Sequence edits to an antibody Fv against a RelE/ParE family toxin from Myxococcia

The surface covered by the binder is a mixed one: the target's N-terminal loop and first strand lie beside helical segments that carry many charged side chains, both acidic and basic, with a few greasy residues among them. The target is a type II toxin-antitoxin system toxin of the RelE/ParE family, and the sequence used may be one domain of it. The binder is an antibody Fv with a heavy and a light chain, each numbered sequentially from its first residue. The structures and the effects described here are all computed by a prediction model; none has been measured.

Target sequence: MTRYRILPPAKEELRNASRWYEEQREGLGHVLLDEFEERLGLALEQPQAGTIVGVTARGLPIRRHRLRRFARYSILMFVDEDGTPTVLAFSHSSRDPEHWKDRIR

Starting Fv, the first template: VH: QVQLQESGPGLVKPSETLSLTCTVSGYSISQFSYWGWIRQPPGKGLEWIGSIDNKGSTVYNPSLKTRVTISVDTSKNQFSLKLSSVTAADTAVYYCARIRVLDPDEYGGADAYFYIWGQGTMVTVSS VL: QSALTQPPSASGSPGQSVTISCTGTSSDVGRYTYISWYQQHPGKAPKLMIYENSYRESGVPDRFSGSKSGNTASLTVSGLQAEDEADYYCSSVDSNFNFVFGGGTKLTVL

Computed backbone of the complex, before any changes:
């Protein structure tokens, strides 16, 4: 039973990316979403994988998981205090590297 | 392109077990993914039967869960439905579907939907 | 036990707009944050039209739109065409990952 959660700002980023690629070519938004699921699945199986890019206010490591085909996007996630893996950002490499910092406590 | 195709006997006798297989092409079900079974009695609405993830973890419709088993076979890229002790009320078109999960655990409900469907297979329960 | 309630039928003339409602109970709304909509032509599998209340699926014309306010989700079909004649189902999923479908609405194009 795989538990995880995606914070509202991260879900909005994922939706915006998916809609943008869909506008470029019909069906491409689903290709992005498929790769998001694949990369998330690997991250969930290997909770120590990914590059540490920061910590929460409570010292929990925040890890970056880069997509392959959509390599300008990364999943930023941490394991919350209740043990639940939490995606806090779906981040494009062109953004401020710290754009997500106000989403953590 | 991800495609789903149901297969199995179209006729099942009352009290026996209905057994269906969904074959997935264009995507490996060993990857992180969610899959569902849905049925539709003739002239009636859609009813969700249950769902399974790539690791074999299941969720069943409470009204059916004592009779339902869903399983995954990653070596054949298939997932299956068994429904035991069938009656005429189980006569329906049975669909398999791929579930997109955008958030499985959010306050007030998960964010998921059925975005790819098989063509459906009719199963008649008849004596 | 909880159901999403839809009107059993709806109709409109070509070029008009029709709105199909999908209403849950208080407990259903509290567990059904996100509504999806499916179109089904006779003899065919359902097809996803709208996800997350208002986002159109790939290849769905922009004359289909969805919204949700309080306990009621709505699917609006504007510029009605003959091919829009079909059954329409709303669906949602709760925090226990249990899915529910509305009873369906038969849309007739007059």
């Amino acid at each position: 039973m795989t538990r995880y959660r995606i914070l509202p700002p991260a879900k909005e980023e994922l939706r915006n990316a998916s809609r943008w690629y869909e506008e470029q070519r019909e069906g491409l938004g689903h290709v992005l979403l498929d790769e998001f699921e694949e990369r998330l699945g690997l991250a969930l199986e290997q909770p120590q994988a990914g590059t540490i890019v920061g910590v929460t206010a409570r010292g929990l490591p925040i890890r970056r998981h880069r997509l392959r085909r959509f390599a300008r996007y990364s999943i930023l996630m941490f394991v919350d205090e209740d043990g639940t893996p939490t995606v806090l950002a779906f981040s494009h490499s062109s953004r401020d590297p710290e754009h997500w910092k106000d989403r953590i406590r | 392109q991800v495609q789903l195709q149901e297969s199995g006997p179209g006729l099942v006798k009352p009290s026996e077990t209905l057994s269906l297989t969904c074959t997935v092409s264009g995507y490996s079900i060993s990857q992180f993914s969610y899959w569902g079974w849905i049925r539709q009695p003739p002239g009636k609405g859609l009813e969700w039967i249950g769902s399974i993830d790539n690791k074999g973890s299941t969720v069943y419709n409470p009204s059916l869960k004592t009779r339902v088993t869903i399983s995954v076979d990653t070596s054949k890229n298939q997932f299956s439905l068994k429904l035991s002790s069938v009656t005429a009320a189980d006569t329906a078109v049975y669909y398999c579907a791929r579930i997109r999960v955008l958030d499985p655990d959010e306050y007030g409900g998960a964010d998921a939907y059925f975005y790819i469907w098989g063509q459906g297979t009719m199963v008649t329960v008849s004596s | 036990q909880s159901a999403l309630t839809q009107p059993p039928s709806a109709s409109g003339s070509p070029g008009q707009s029709v709105t199909i409602s999908c209403t849950g109970t208080s407990s259903d709304v509290g567990r059904y944050t996100y509504i999806s909509w499916y179109q089904q032509h006779p003899g065919k599998a359902p097809k996803l039209m709208i996800y997350e209340n208002s986002y159109r699926e790939s290849g769905v014309p922009d004359r289909f739109s969805g919204s949700k306010s309080g306990n009621t989700a709505s699917l609006t079909v504007s510029g009605l065409q003959a091919e829009d004649e079909a059954d329409y189902y709303c669906s949602s999923v709760d925090s226990n990952f249990n899915f529910v479908f509305g009873g369906g609405t038969k849309l007739t194009v007059l």

In the starting complex, heavy Phe32 packs against target Thr2, Tyr4, Glu37, Leu40, Gly41 and Leu44. Heavy Arg98 and Arg100 form salt bridges with target Asp34 and Glu37, heavy Lys55 pairs with target Glu45, and heavy Asp111 pairs with target Lys11. The light chain covers target Arg15, Glu22 and His30, chiefly through its second CDR loop. Each mutant below is compared with the template, meaning the best design so far.

1. The first edit is light Glu52Trp, in CDR-L2. Affinity is predicted to be retained from the template, which stays as it is. Light Glu52 forms a salt bridge with target Arg15 and packs against it. Trp52 gives up the charge pair but still packs on Arg15 and adds target Leu33, while light Tyr34 loses its hydrogen bond to target Lys11. The broad aromatic contact possibly compensates for the missing charge.

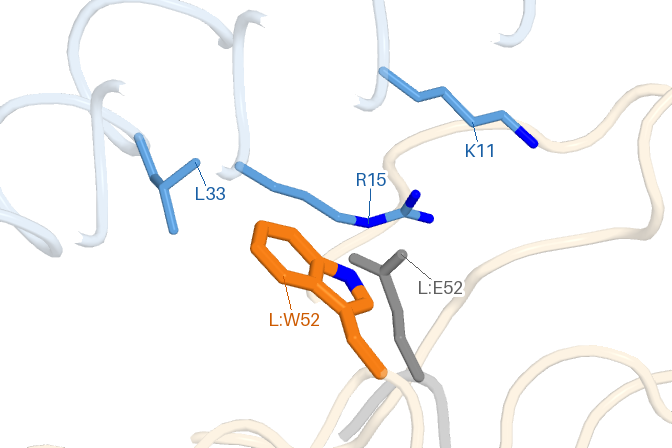
Close-up of light Glu52Trp, with the old side chain in gray, the new one in orange and target residues Lys11, Arg15 and Leu33 in blue. Throughout, dashed lines are the polar contacts of just the one model drawn; the text follows the consensus of the predictions, so the two can differ.

2. The second mutant joins heavy Phe32Leu, in CDR-H1, + heavy Glu106Ala, in CDR-H3. With both in the sequence, affinity is predicted to be higher, and the pair enters the template. Leu32 keeps target Thr2, Glu37, Leu40 and Gly41 but gives up Tyr4 and Leu44. Position 106 has no steady target contact before or after. Elsewhere, heavy Asp53 now packs on target Met1, whereas heavy Arg100 loses its hydrogen bond to target His30 and light Glu57 no longer packs there. These contacts do not account for the gain, and the two edits are not tested apart.

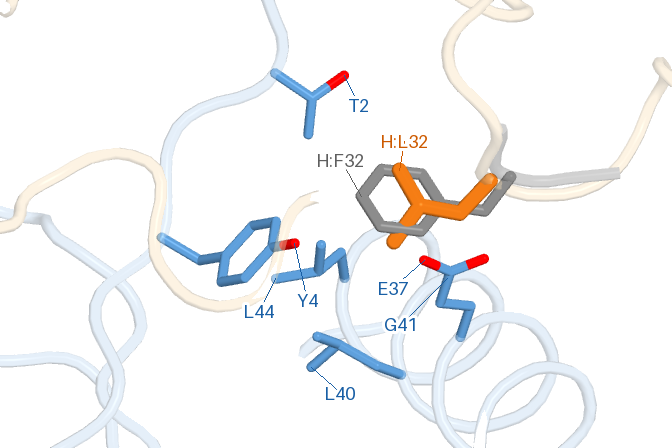
Close-up of heavy Phe32Leu, with target residues Thr2, Tyr4, Glu37, Leu40, Gly41 and Leu44.

3. The next mutant carries heavy Asp53Ser, in CDR-H2, + heavy Arg98Ser, in CDR-H3. Taken as a pair, these edits appear to disfavor binding strongly in the prediction, and the template is kept. Asp53 packs on target Met1 and hydrogen-bonds to both the side chain and the backbone of target Thr2; Ser53 has no steady target contact. Arg98 bridges target Asp34 and Glu37, and Ser98 likewise touches nothing steadily. Heavy Leu32 also loses Thr2 and Glu37. Serine carries no charge to pair with the two target acids, which probably contributes, although the share of each edit is unknown.

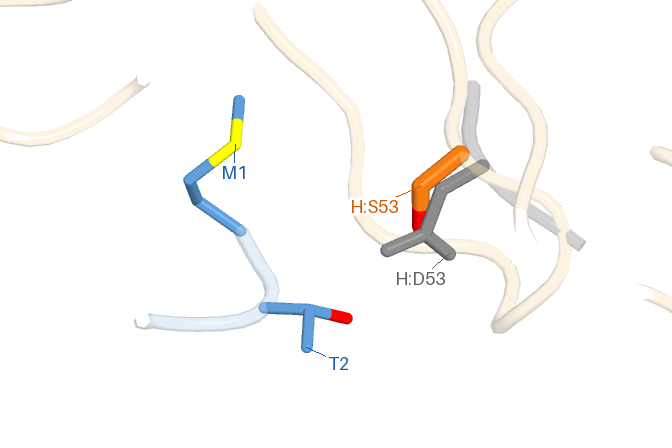
Close-up of heavy Asp53Ser, with target residues Met1 and Thr2.

4. Heavy Gln31Asn + heavy Tyr34Phe both fall in CDR-H1. This mutant should bind the target more tightly than the template, according to the model, and it becomes the new template. Asn31 packs on target Glu38 just as Gln31 does. Phe34 keeps the packing of Tyr34 on target Met1 and extends it to Thr2, and heavy Arg100 regains its hydrogen bond to target His30. The less polar ring of phenylalanine may suit Met1 better, but the gain belongs to the pair.

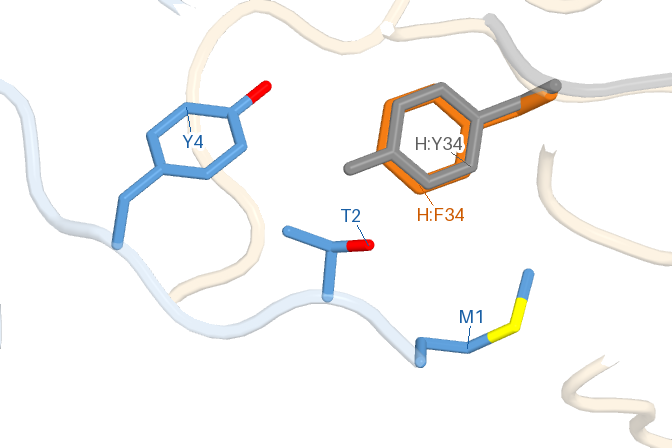
Close-up of heavy Tyr34Phe, with target residues Met1, Thr2 and Tyr4.

5. Two CDR-H3 edits follow, heavy Arg100Phe + heavy Tyr115Phe. With them in place, predicted binding stays level, and the template does not change. Arg100 bridges target Asp34 and Glu37, hydrogen-bonds to His30 and packs on Leu33 and Glu37. Phe100 loses the polar contacts but packs on target Leu14, Leu33 and Glu37. Phe115 keeps the packing of Tyr115 on His30 and adds Leu33. Light Ser58 loses its hydrogen bond to target Glu22, while heavy Tyr27 gains one to the backbone of target Glu38. Added hydrophobic packing perhaps offsets the lost charge pairs.

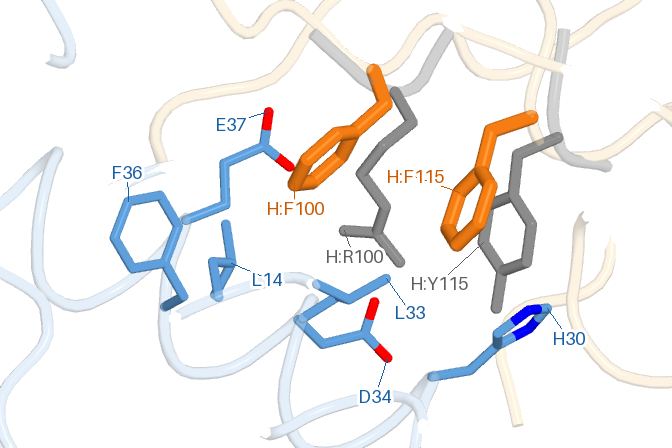
Close-up of heavy Arg100Phe and heavy Tyr115Phe, with target residues Leu14, His30, Leu33, Asp34, Phe36 and Glu37.

6. Position 100 is edited again in heavy Ser57Gly, in CDR-H2, + heavy Arg100Tyr. The predicted binding call for this mutant is a loss, so the template stands. Ser57 packs on target Met1 and hydrogen-bonds to its backbone; Gly57 only grazes that residue. Tyr100 still packs on target Leu33 and Glu37 and hydrogen-bonds to the backbone of Leu33, but the salt bridges of Arg100 are gone. Light Tyr34 also loses target Lys11. Glycine has no side chain with which to replace the serine contacts, a likely part of the loss, though the pair leaves each share open.

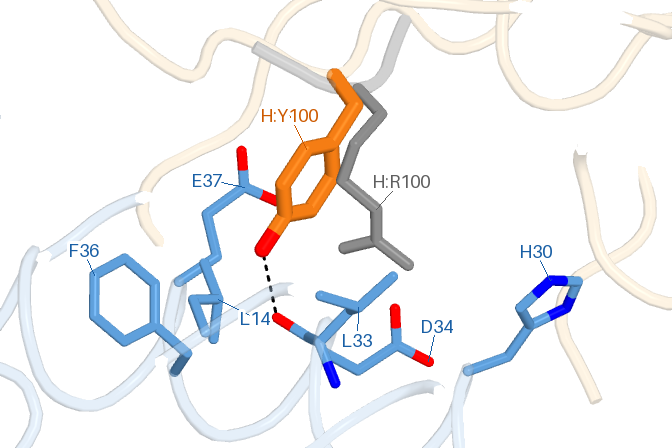
Close-up of heavy Arg100Tyr, with target residues Leu14, His30, Leu33, Asp34, Phe36 and Glu37.

7. Heavy Ser51Ile, in CDR-H2, is tested alone. Its affinity is predicted to be retained from the template, and the edit is not carried forward. Ser51 makes only marginal contact with target Met1, whereas Ile51 packs against it. The larger hydrophobic side chain thus finds a partner, yet the contacts do not show why this brings no benefit.

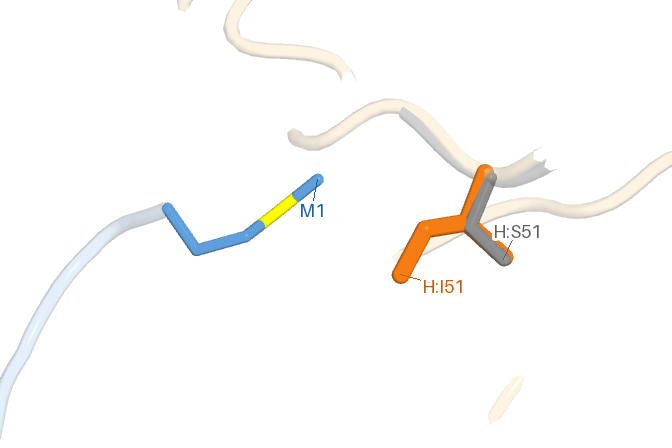
Close-up of heavy Ser51Ile, with target residue Met1.

8. This mutant combines heavy Asn54Leu, in CDR-H2, + light Glu57Tyr, in CDR-L2. Once both are in the sequence, affinity is predicted to be much lower, and the template is retained. Heavy position 54 is peripheral in both forms, grazing target Thr2 as asparagine and target Glu45 as leucine. Light Glu57 hydrogen-bonds to target His30 and packs on it; Tyr57 only packs. Heavy Tyr27 and Asn31 lose their packing on target Asp34 and Glu38, and heavy Arg100 loses its hydrogen bond to His30. The loss of polar contacts at His30 may contribute, but neither edit is isolated.

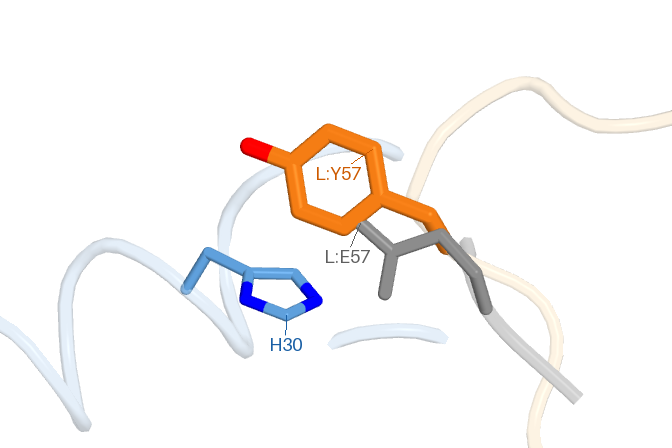
Close-up of light Glu57Tyr, with target residue His30.

9. Heavy Leu32Val + heavy Arg100Pro alter CDR-H1 and CDR-H3 together. As a pair, they appear to disfavor binding by a large predicted margin, and the template remains. Leu32 packs on target Thr2, Tyr4, Glu37, Leu40 and Gly41, and Arg100 holds its salt bridges to Asp34 and Glu37. For the mutant, the model settles on no reliable placement, so no new contacts can be read. Proline offers neither the charge of arginine nor an aromatic ring, which may matter here, but valine could be equally responsible.

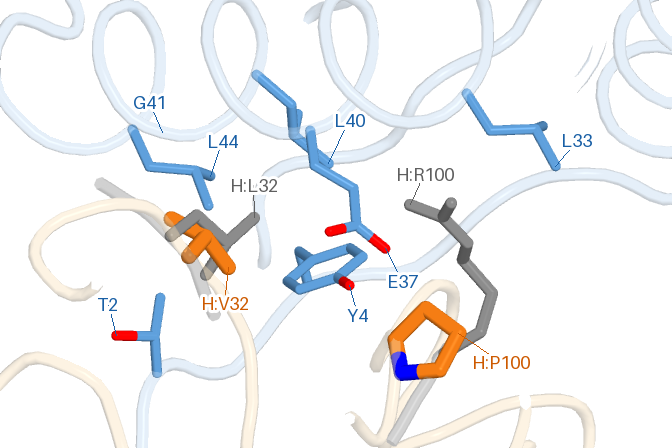
Close-up of heavy Leu32Val and heavy Arg100Pro, with target residues Thr2, Tyr4, Leu33, Glu37, Leu40, Gly41 and Leu44.

10. Heavy Phe34Trp is a single edit in CDR-H1. The mutant should bind the target less tightly than the template, by prediction, and is set aside. Phe34 packs on target Met1 and Thr2, while Trp34 reaches only Met1. Heavy Asp53 and Val59 lose their packing on Met1, and heavy Leu32 loses Glu37. The bulkier tryptophan possibly displaces these neighbors.

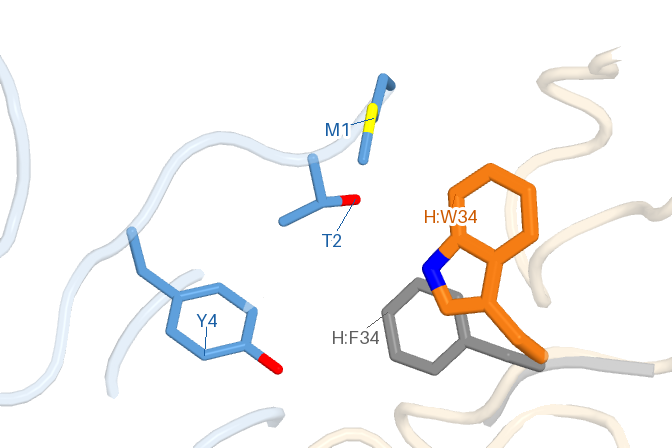
Close-up of heavy Phe34Trp, with target residues Met1, Thr2 and Tyr4.

11. Heavy Phe34Val + heavy Arg100Pro revisits two earlier positions. With both in place, predicted binding falls steeply, and the template is unchanged. Val34 packs on target Met1 but not Thr2. Pro100 merely grazes target Glu37, where Arg100 forms salt bridges and packs. Heavy Asp53 also loses its hydrogen bond to the Thr2 side chain. Loss of the arginine charge without a large side chain in return is a plausible cause, though Val34 may share in it.

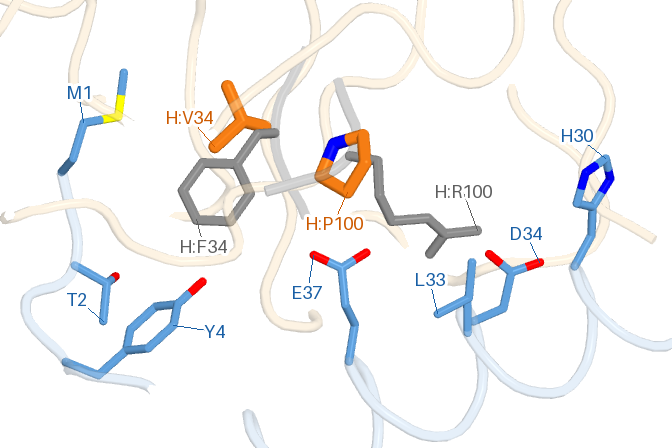
Close-up of heavy Arg100Pro and heavy Phe34Val, with target residues Met1, Thr2, Tyr4, His30, Leu33, Asp34 and Glu37.

12. Heavy Pro104Tyr is a single edit in CDR-H3. The predicted binding call is a gain, and Tyr104 joins the template. Pro104 packs only on target Tyr4. Tyr104 packs on target Met1 and Arg3, hydrogen-bonds to Arg3 and forms a backbone-to-backbone hydrogen bond with Tyr4. Heavy Phe34 and Val101 now pack on Tyr4, and heavy Asp103 forms a salt bridge with target Lys11. Against this, heavy Arg100 loses its hydrogen bond to His30 and light Tyr34 loses Lys11. The larger aromatic, partly polar side chain probably helps by engaging more of the N-terminal segment.

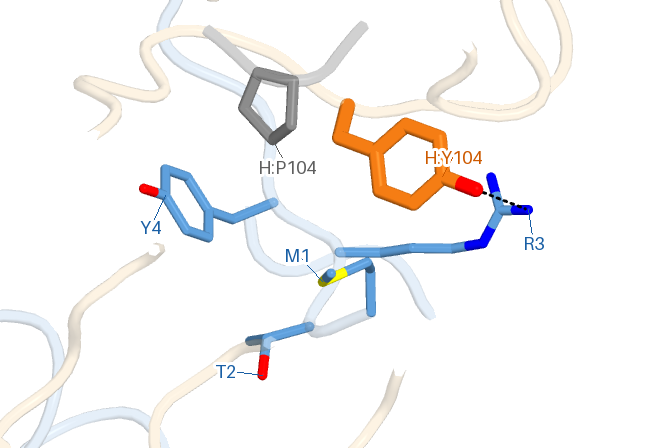
Close-up of heavy Pro104Tyr, with target residues Met1, Thr2, Arg3 and Tyr4.

13. Heavy Tyr27Phe, in CDR-H1, is paired with + heavy Asp111Lys, in CDR-H3. Affinity is predicted to be diminished relative to the template, which is kept. Phe27 packs on target Asp34 as Tyr27 does. Asp111 forms a salt bridge with target Lys11, whereas Lys111 sets a like charge near it. Repulsion there is the likelier reason, although the edits are not separated.

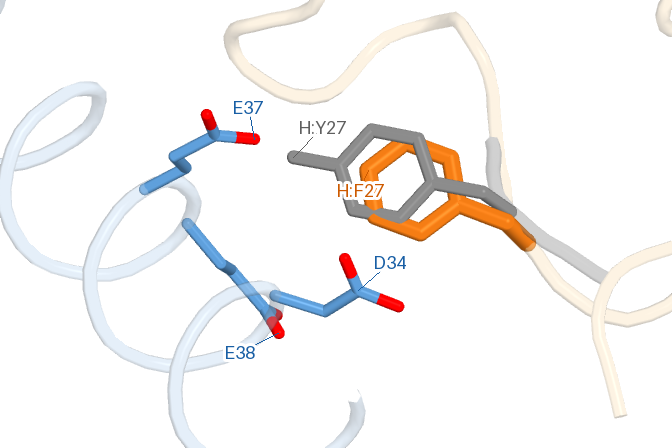
Close-up of heavy Tyr27Phe, with target residues Asp34, Glu37 and Glu38.

14. Heavy Leu32Ile is tested alone in CDR-H1. Once it is in the sequence, affinity is predicted to be lower, and Leu32 stays in the template. Ile32 packs on target Tyr4, Glu37 and Gly41 but loses Thr2 and Leu40, and heavy Lys55 loses its salt bridge with target Glu45. Since the two side chains are equally large and greasy, the difference in their branching may be what costs contact.

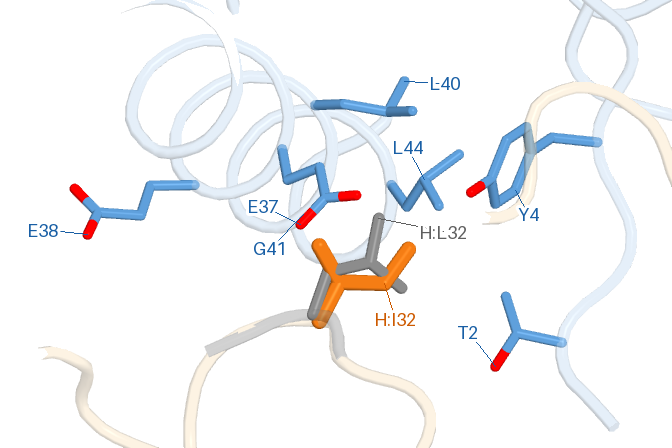
Close-up of heavy Leu32Ile, with target residues Thr2, Tyr4, Glu37, Glu38, Leu40, Gly41 and Leu44.

The best design overall is the template from mutant 12. It carries heavy Gln31Asn, Phe32Leu, Tyr34Phe, Pro104Tyr and Glu106Ala, and its predicted binding is far better than that of the starting Fv.

Final Fv: VH: QVQLQESGPGLVKPSETLSLTCTVSGYSISNLSFWGWIRQPPGKGLEWIGSIDNKGSTVYNPSLKTRVTISVDTSKNQFSLKLSSVTAADTAVYYCARIRVLDYDAYGGADAYFYIWGQGTMVTVSS VL: QSALTQPPSASGSPGQSVTISCTGTSSDVGRYTYISWYQQHPGKAPKLMIYENSYRESGVPDRFSGSKSGNTASLTVSGLQAEDEADYYCSSVDSNFNFVFGGGTKLTVL

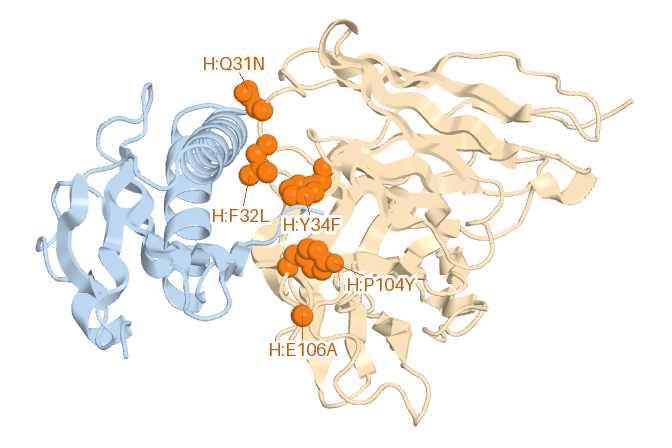
The whole final complex, with the target in pale blue, the binder in pale orange and the side chains that differ from the start as orange spheres.

The predictions favor a binder that meets this target with matched charges around a small hydrophobic center. At heavy position 32, leucine is preferred to isoleucine in a direct test; its advantage over phenylalanine and valine rests on paired edits. At heavy 34, phenylalanine is preferred to tryptophan directly, and to tyrosine and valine only in pairs. Tyrosine at heavy 104 has the clearest support, as a single edit that engages target Met1, Arg3 and Tyr4.

The acidic patch of target Asp34 and Glu37 appears to want arginine at heavy 98 and 100. Phenylalanine at 100 is tolerated alongside Phe115, whereas proline there accompanies a large predicted loss twice, each time with a second edit. An acid at heavy 111 suits target Lys11, and lysine is best avoided. Heavy Asp53 and Ser57, which hold target Thr2 and Met1, and light Glu57, which meets His30, also seem worth keeping, though each was changed only alongside another residue. Light 52 accepts glutamate or tryptophan, and heavy 51 accepts serine or isoleucine, so neither position offers a predicted gain from the changes tried.